# Tuning a nanobody against a Fusobacterium DUF1934 protein

The target is a DUF1934 domain-containing protein from Fusobacterium. The nanobody's site spans several strands and their adjoining loops, mixing hydrophobic and charged side chains.

Target sequence: MRINLILESRELGGEPDIKAVPAIKKIGENSISYKFIDDFGKTSIEIFKNSAIISREGTAKCSMILKKGINTPFDYVTEYINTSFDLFTKEFDISEGGFKAVYVMYQNGELINEINLSVYEK

Starting nanobody: QVQLVESGGGLVRTGGSLRLSCAASGSTNLIVAYKWYRQAPGLQREWIATIYTNGVTKYASSVEGRFTGSRENEETVYLYLNNLEPEDTAVYYCEVEITGLFFSYWGQGTQVTVSS

All structures and binding changes here are computed predictions, not laboratory measurements. Residues are numbered sequentially along each chain, without an antibody scheme.

Initially, the binder's CDR2 loop meets target Tyr80 and Ile81, CDR1 reaches target Phe85 and Ile112, and CDR3 spreads across the strands. Each variant is built on the current lead, at first the starting nanobody, and compared with it. All substitutions are in the binder.

## Phenylalanine in place of Tyr52, leucine in place of Phe103

Following these substitutions, the binder is predicted to bind more weakly. In CDR2, Phe52 keeps target Tyr80 but trades Ile81 for Thr78. In CDR3, Phe103 lies against target Ser9, Asp17, Ile18 and Lys19, whereas leucine meets Ser9, Arg10 and Glu11. The whole binder shifts, suggesting that the ring helps position it. Neither substitution is kept.

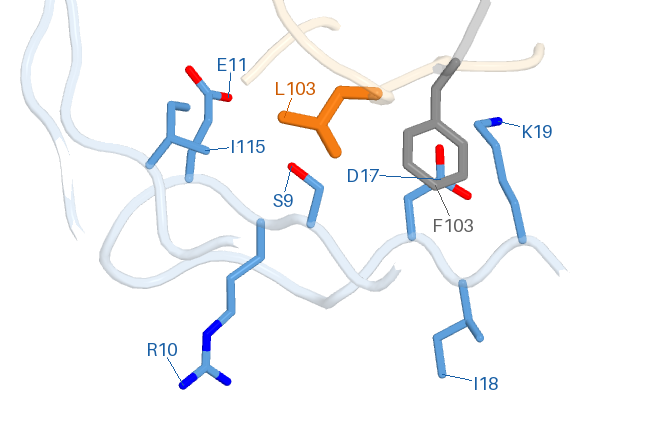
Leucine (orange) in place of Phe103 (gray), with target Ser9, Glu11, Asp17 and Lys19 (blue). These views use one predicted model apiece and draw its polar contacts as dashes; only those that persist from model to model count as bonds in the text.

## Isoleucine in place of Thr99, lysine in place of Tyr105

This variant shows a predicted gain in affinity and becomes the current lead. Both positions are in CDR3. Ile99 meets the same target rings as threonine, Phe74, Tyr76 and Phe85, and its nonpolar side chain plausibly suits them better. Lys105 replaces a hydrogen bond to target Asp17 with a salt bridge. Either substitution could be responsible.

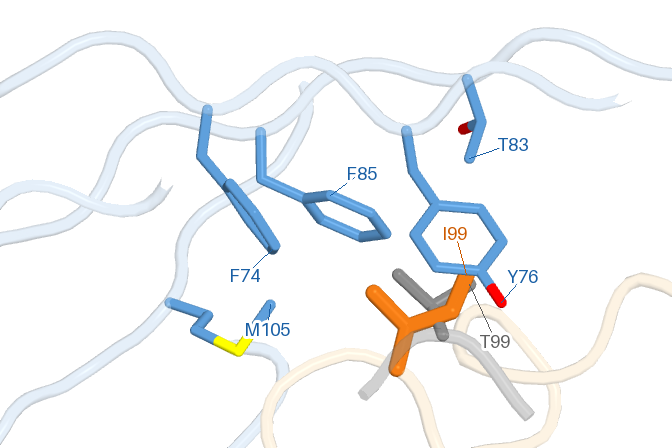
Isoleucine in place of Thr99, with target Phe74, Tyr76 and Phe85.

## Valine in place of Ile99, asparagine in place of Gly100

The binder with Val99 and Asn100 is predicted to underperform the current lead, which stays. Valine reaches the same aromatic cluster with less bulk. Gly100's backbone hydrogen bond to target Tyr103 disappears, and asparagine only grazes target Arg56 and Tyr76. Glycine may permit a backbone shape that asparagine disfavors.

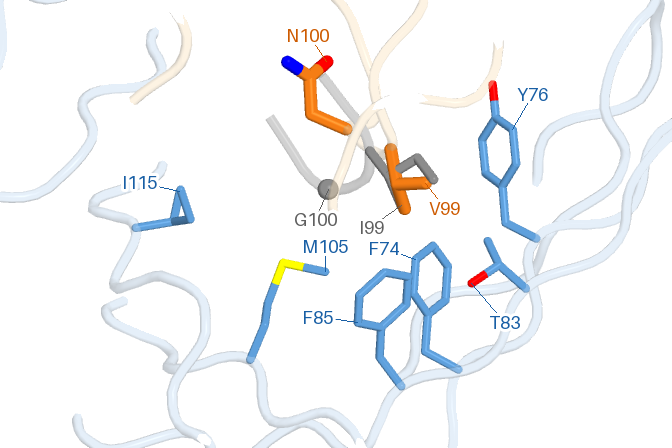
Valine and asparagine in place of Ile99 and Gly100, with target Phe74, Tyr76 and Phe85.

## Valine in place of Tyr52, glutamate in place of Phe103

Following these substitutions, modelled binding is much weaker, and both are dropped. Val52 still touches target Tyr80 and Ile81. Glu103 hydrogen-bonds to target Ser9 but gives up the ring's broad packing, and the binder shifts. A negative charge is probably unwelcome near target Asp17.

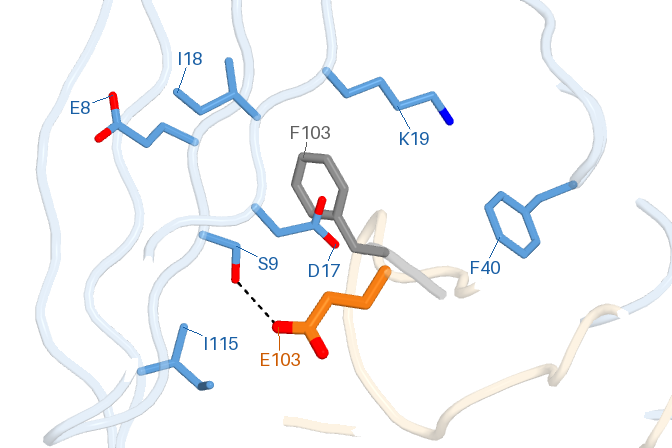
Glutamate in place of Phe103, with target Ser9, Asp17, Ile18 and Lys19.

## Methionine in place of Ile99, tyrosine in place of Leu101

This variant shows a computed loss in affinity and is set aside. Met99 exchanges target Phe74 for Thr83. Tyr101 keeps leucine's contacts with target Ser9, Arg10, Glu11 and Ile115, adding hydrogen bonds to Asp17 and the Ser9 backbone. New hydrogen bonds need not pay off, since their partners must first shed water.

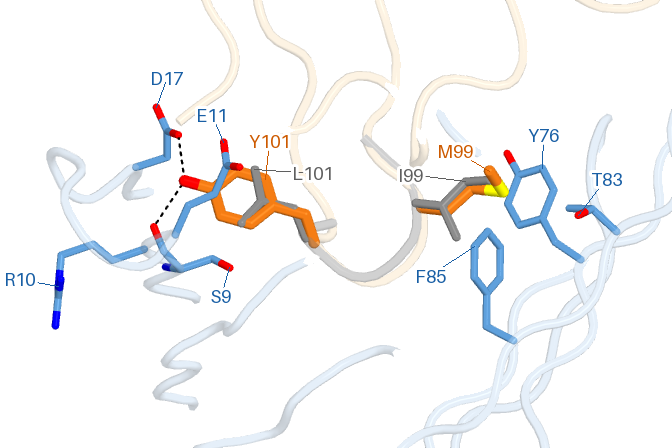
Methionine and tyrosine in place of Ile99 and Leu101, with target Ser9, Asp17, Tyr76 and Phe85.

## Glutamine in place of Asn54, serine in place of Lys58

The binder with Gln54 and Ser58 is expected to fall far behind the current lead, which stays. In CDR2, Asn54 hydrogen-bonds to the backbone of target Tyr80, and Lys58 to its side chain. The longer glutamine keeps only packing, while serine makes no lasting contact. Losing these bonds probably loosens the hold on this target loop.

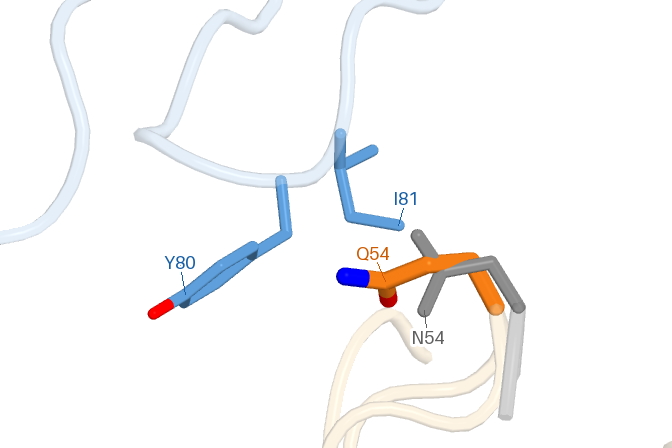
Glutamine in place of Asn54, with target Tyr80 and Ile81.

## Isoleucine in place of Leu101, arginine in place of Phe102

Following these CDR3 substitutions, predicted binding is much weaker. Phe102 rests against target Ile54, Arg56, Met64 and Leu117. Arginine loses that packing and brings a positive charge near Arg56. Ile101 moves over to target Ile54 and Leu117, abandoning the backbone bond to Ser9. Repulsion and rearrangement may both contribute, and the variant is discarded.

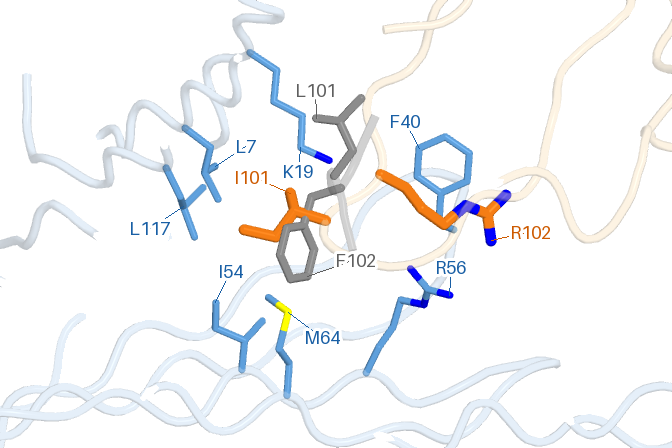
Isoleucine and arginine in place of Leu101 and Phe102, with target Ile54, Arg56 and Leu117.

## Phenylalanine in place of Val32, arginine in place of Lys58

This variant shows a large predicted loss in affinity and is not kept. In CDR1, Phe32 extends beyond valine's contact with target Ile81 to Tyr76 and Thr78, but binder Phe102 loses target Leu117, possibly because the added bulk disturbs the fit. Arg58 merely brushes target Tyr80, without lysine's hydrogen bond.

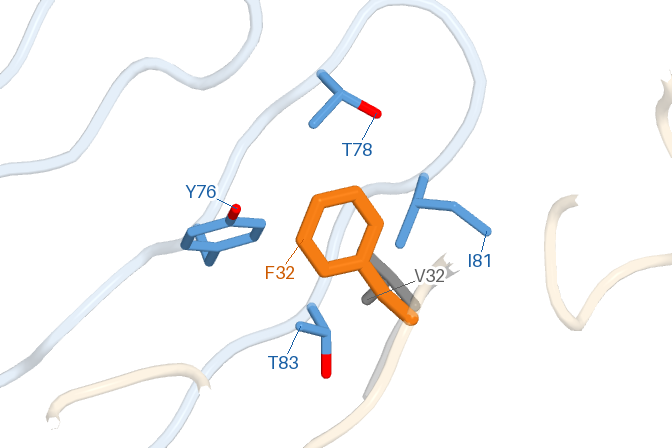
Phenylalanine in place of Val32, with target Tyr76, Thr78 and Ile81.

## Glutamate in place of Ser27, leucine in place of Ile99

The binder with Glu27 and Leu99 is predicted to trail the current lead by a wide margin. In CDR1, Glu27 loses serine's hydrogen bond to the backbone of target Ile112. Leu99 keeps target Tyr76 and Phe85 but misses Phe74, so branching may matter even at equal size. Both are dropped.

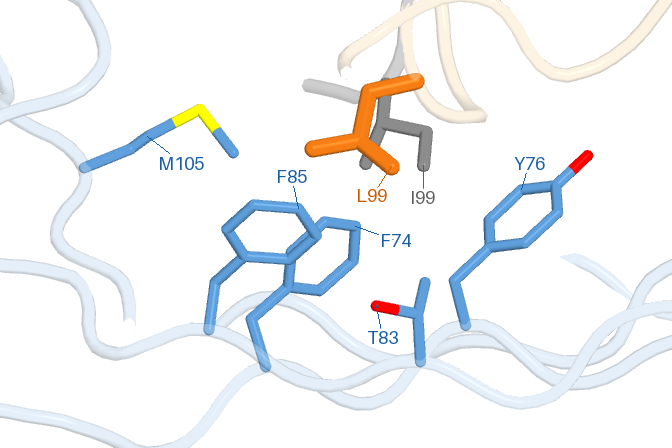
Leucine in place of Ile99, with target Phe74, Tyr76 and Phe85.

## Phenylalanine in place of Asn54, methionine in place of Glu97

Following these substitutions, computed binding is much weaker, and the current lead stays. In CDR3, Glu97 forms a salt bridge with target Arg56 and a hydrogen bond to Tyr76, while binder Asn54 bonds to the target backbone. Nonpolar replacements are ill suited to these roles, but the variant cannot be placed reliably, so its contacts are unknown.

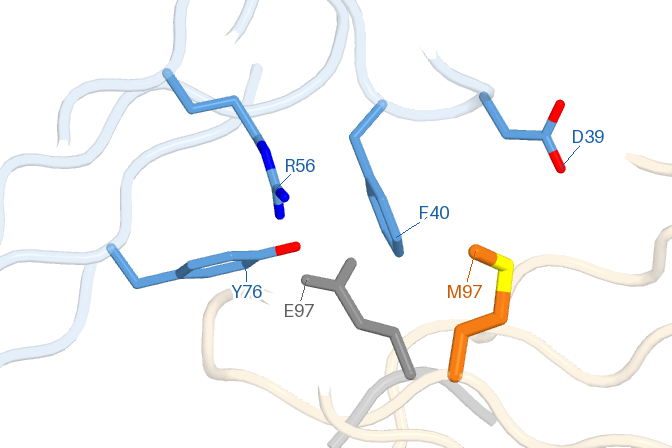
Methionine in place of Glu97, with target Phe40, Arg56 and Tyr76.

## Phenylalanine in place of Asn54, threonine in place of Ile99

This variant shows a large modelled loss in affinity and is discarded. It removes the amide that bonds to target Tyr80 and restores a polar group at the position facing the aromatic cluster. The predicted arrangement is again too uncertain for new contacts to explain the result.

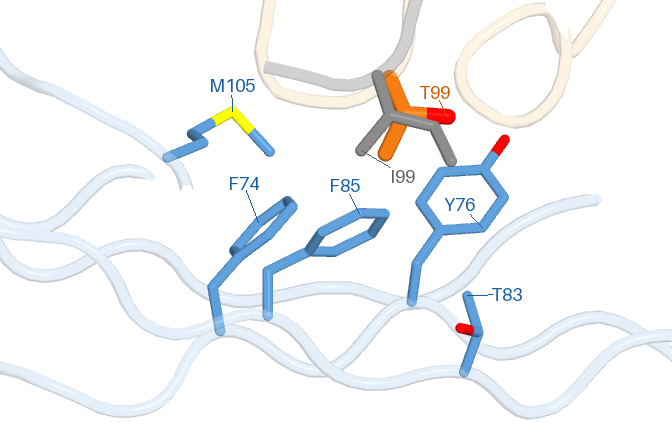
Threonine in place of Ile99, with target Phe74, Tyr76 and Phe85.

## Aspartate in place of Tyr52, tyrosine in place of Phe103

The binder with Asp52 and Tyr103 is expected to greatly underperform the current lead, which stays. Asp52 loses target Ile81, and neighboring binder Asn54 loses its bond to target Tyr80. The new tyrosine hydrogen-bonds to the backbone of target Ser9 but leaves Leu7, Ile18 and Lys19, perhaps because its hydroxyl redirects the ring.

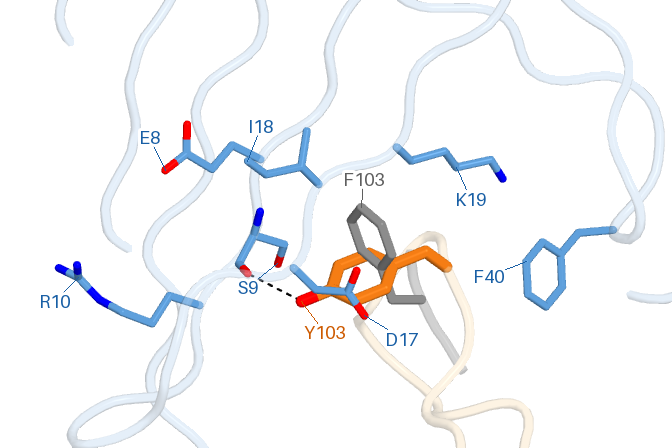
Tyrosine in place of Phe103, with target Ser9, Asp17, Ile18 and Lys19.

## Tryptophan in place of Tyr52, glutamate in place of Lys58

Following these substitutions, the binder is predicted to bind more strongly and becomes the current lead. Trp52 retains target Tyr80 and Ile81 and adds Thr78. Glu58, like lysine, lies against target Tyr80 and hydrogen-bonds to it, though it sits near the like-charged Glu79. The broader ring may outweigh that repulsion, but neither substitution is tested alone.

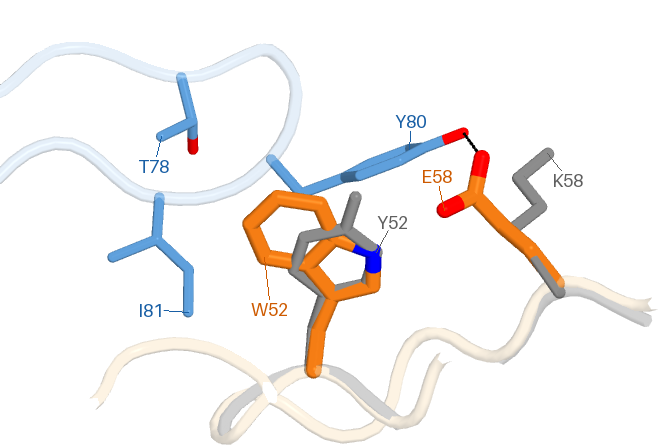
Tryptophan and glutamate in place of Tyr52 and Lys58, with target Thr78, Tyr80 and Ile81.

## Glycine in place of Asn29, alanine in place of Leu30

This variant shows a computed gain in affinity and becomes the current lead. In CDR1, Asn29 touches target Ile112, and Leu30 meets target Phe85, Met105, Ile112 and Asn113. Their small replacements only skim Phe85 and Ile112, and binder Ser27 loses its hydrogen bond. The contacts do not explain the gain, though relief of loop strain is possible.

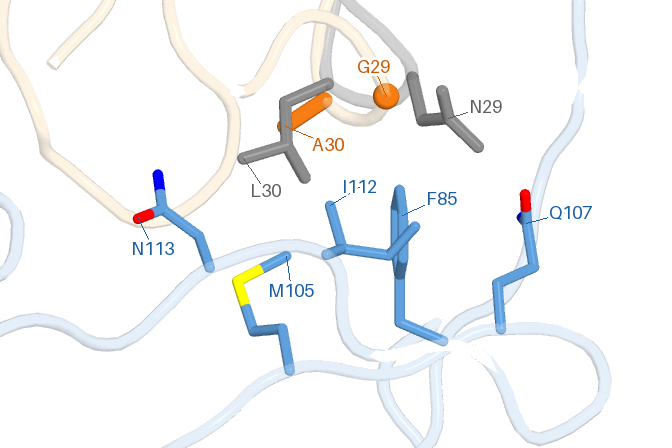
Glycine and alanine in place of Asn29 and Leu30, with target Phe85, Met105 and Ile112.

## Leucine in place of Ile98, methionine in place of Leu101

The binder with Leu98 and Met101 is predicted to underperform the current lead, which stays. CDR3 position 98 hardly reaches the target either way, and Met101 reproduces leucine's contacts. Apart from binder Asn54 leaving target Ile81, the contacts offer little explanation. Methionine's flexibility might carry a cost.

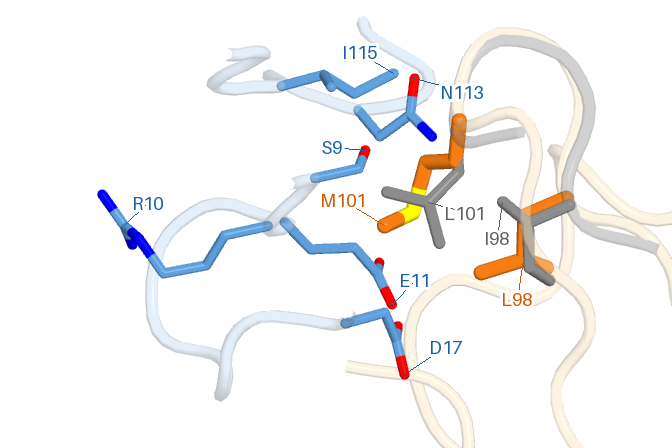
Leucine and methionine in place of Ile98 and Leu101, with target Ser9, Glu11 and Ile115.

## Tyrosine in place of Trp52, valine in place of Ile99

Following these substitutions, modelled binding is weaker, and neither is kept. Tyr52 gives up target Thr78, while Val99 still meets target Phe74, Tyr76 and Phe85. Both side chains are smaller and probably cover their patches less fully.

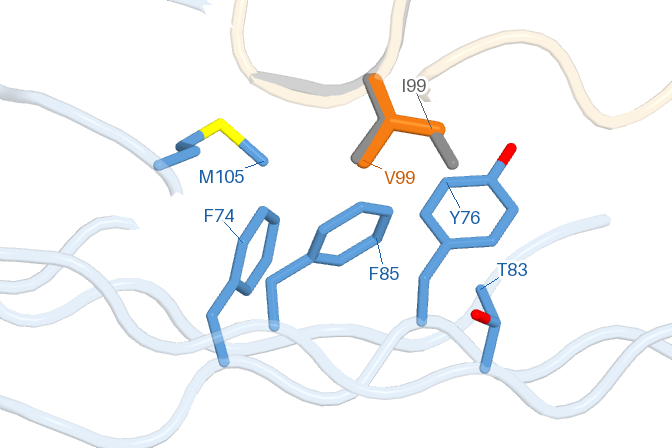
Valine in place of Ile99, with target Phe74, Tyr76 and Phe85.

## Lysine in place of Gly100, phenylalanine in place of Leu101

This variant shows a large predicted loss in affinity and is dropped. Lys100 gains salt bridges with target Glu11 and Asp17 but loses the backbone bond to target Tyr103. Phe101 leaves target Ser9 for the patch around Ile54 and Met64, and binder Phe102 loses Met64. The salt bridges apparently cannot compensate for a rearranged CDR3.

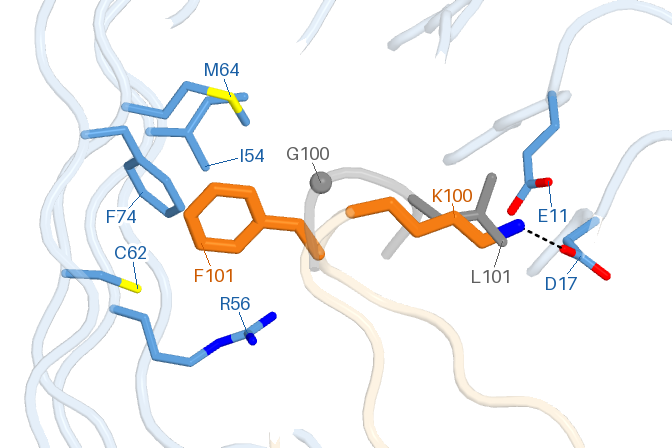
Lysine and phenylalanine in place of Gly100 and Leu101, the old binder overlaid on the new pose, with target Glu11, Asp17, Ile54 and Met64.

## The final design

The best design carries Gly29, Ala30, Trp52, Glu58, Ile99 and Lys105. It is predicted to bind far better than the starting nanobody, with a confidently modelled interface.

Final sequence: QVQLVESGGGLVRTGGSLRLSCAASGSTGAIVAYKWYRQAPGLQREWIATIWTNGVTEYASSVEGRFTGSRENEETVYLYLNNLEPEDTAVYYCEVEIIGLFFSKWGQGTQVTVSS

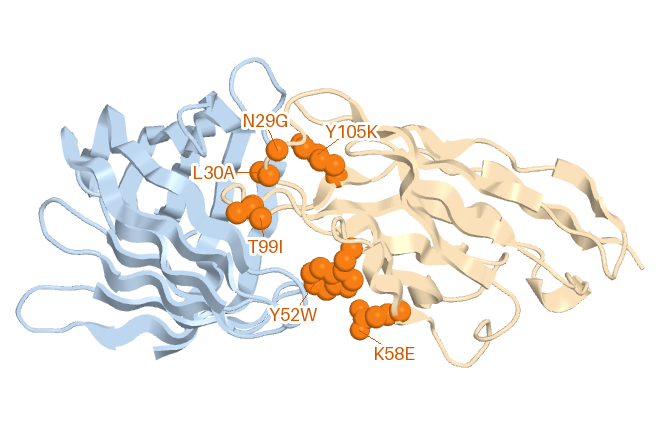
The final complex, with the target pale blue, the binder pale orange and substituted side chains as orange spheres.

## What this target wants from a binder

Because the substitutions come in pairs, preferences at single positions are inferences.

In CDR3, the predictions favor isoleucine at 99 against target Phe74, Tyr76 and Phe85, followed by Gly100, Leu101, Phe102 and Phe103, a stretch combining backbone hydrogen bonds with hydrophobic packing. Complementary charges flank it: Glu97 for target Arg56, and Lys105 for target Asp17.

In CDR2, they favor a broad aromatic at 52, ideally tryptophan, with Asn54 and a side chain at 58 that hydrogen-bonds to target Tyr80. In CDR1, they favor small residues at 29 and 30.

They disfavor variants that put charge in place of Phe102 or Phe103, enlarge Val32 or Gly100, reshape Ile99 or Leu101, or remove the hydrogen bonds to target Tyr80. Added contacts tend not to help when they displace existing ones.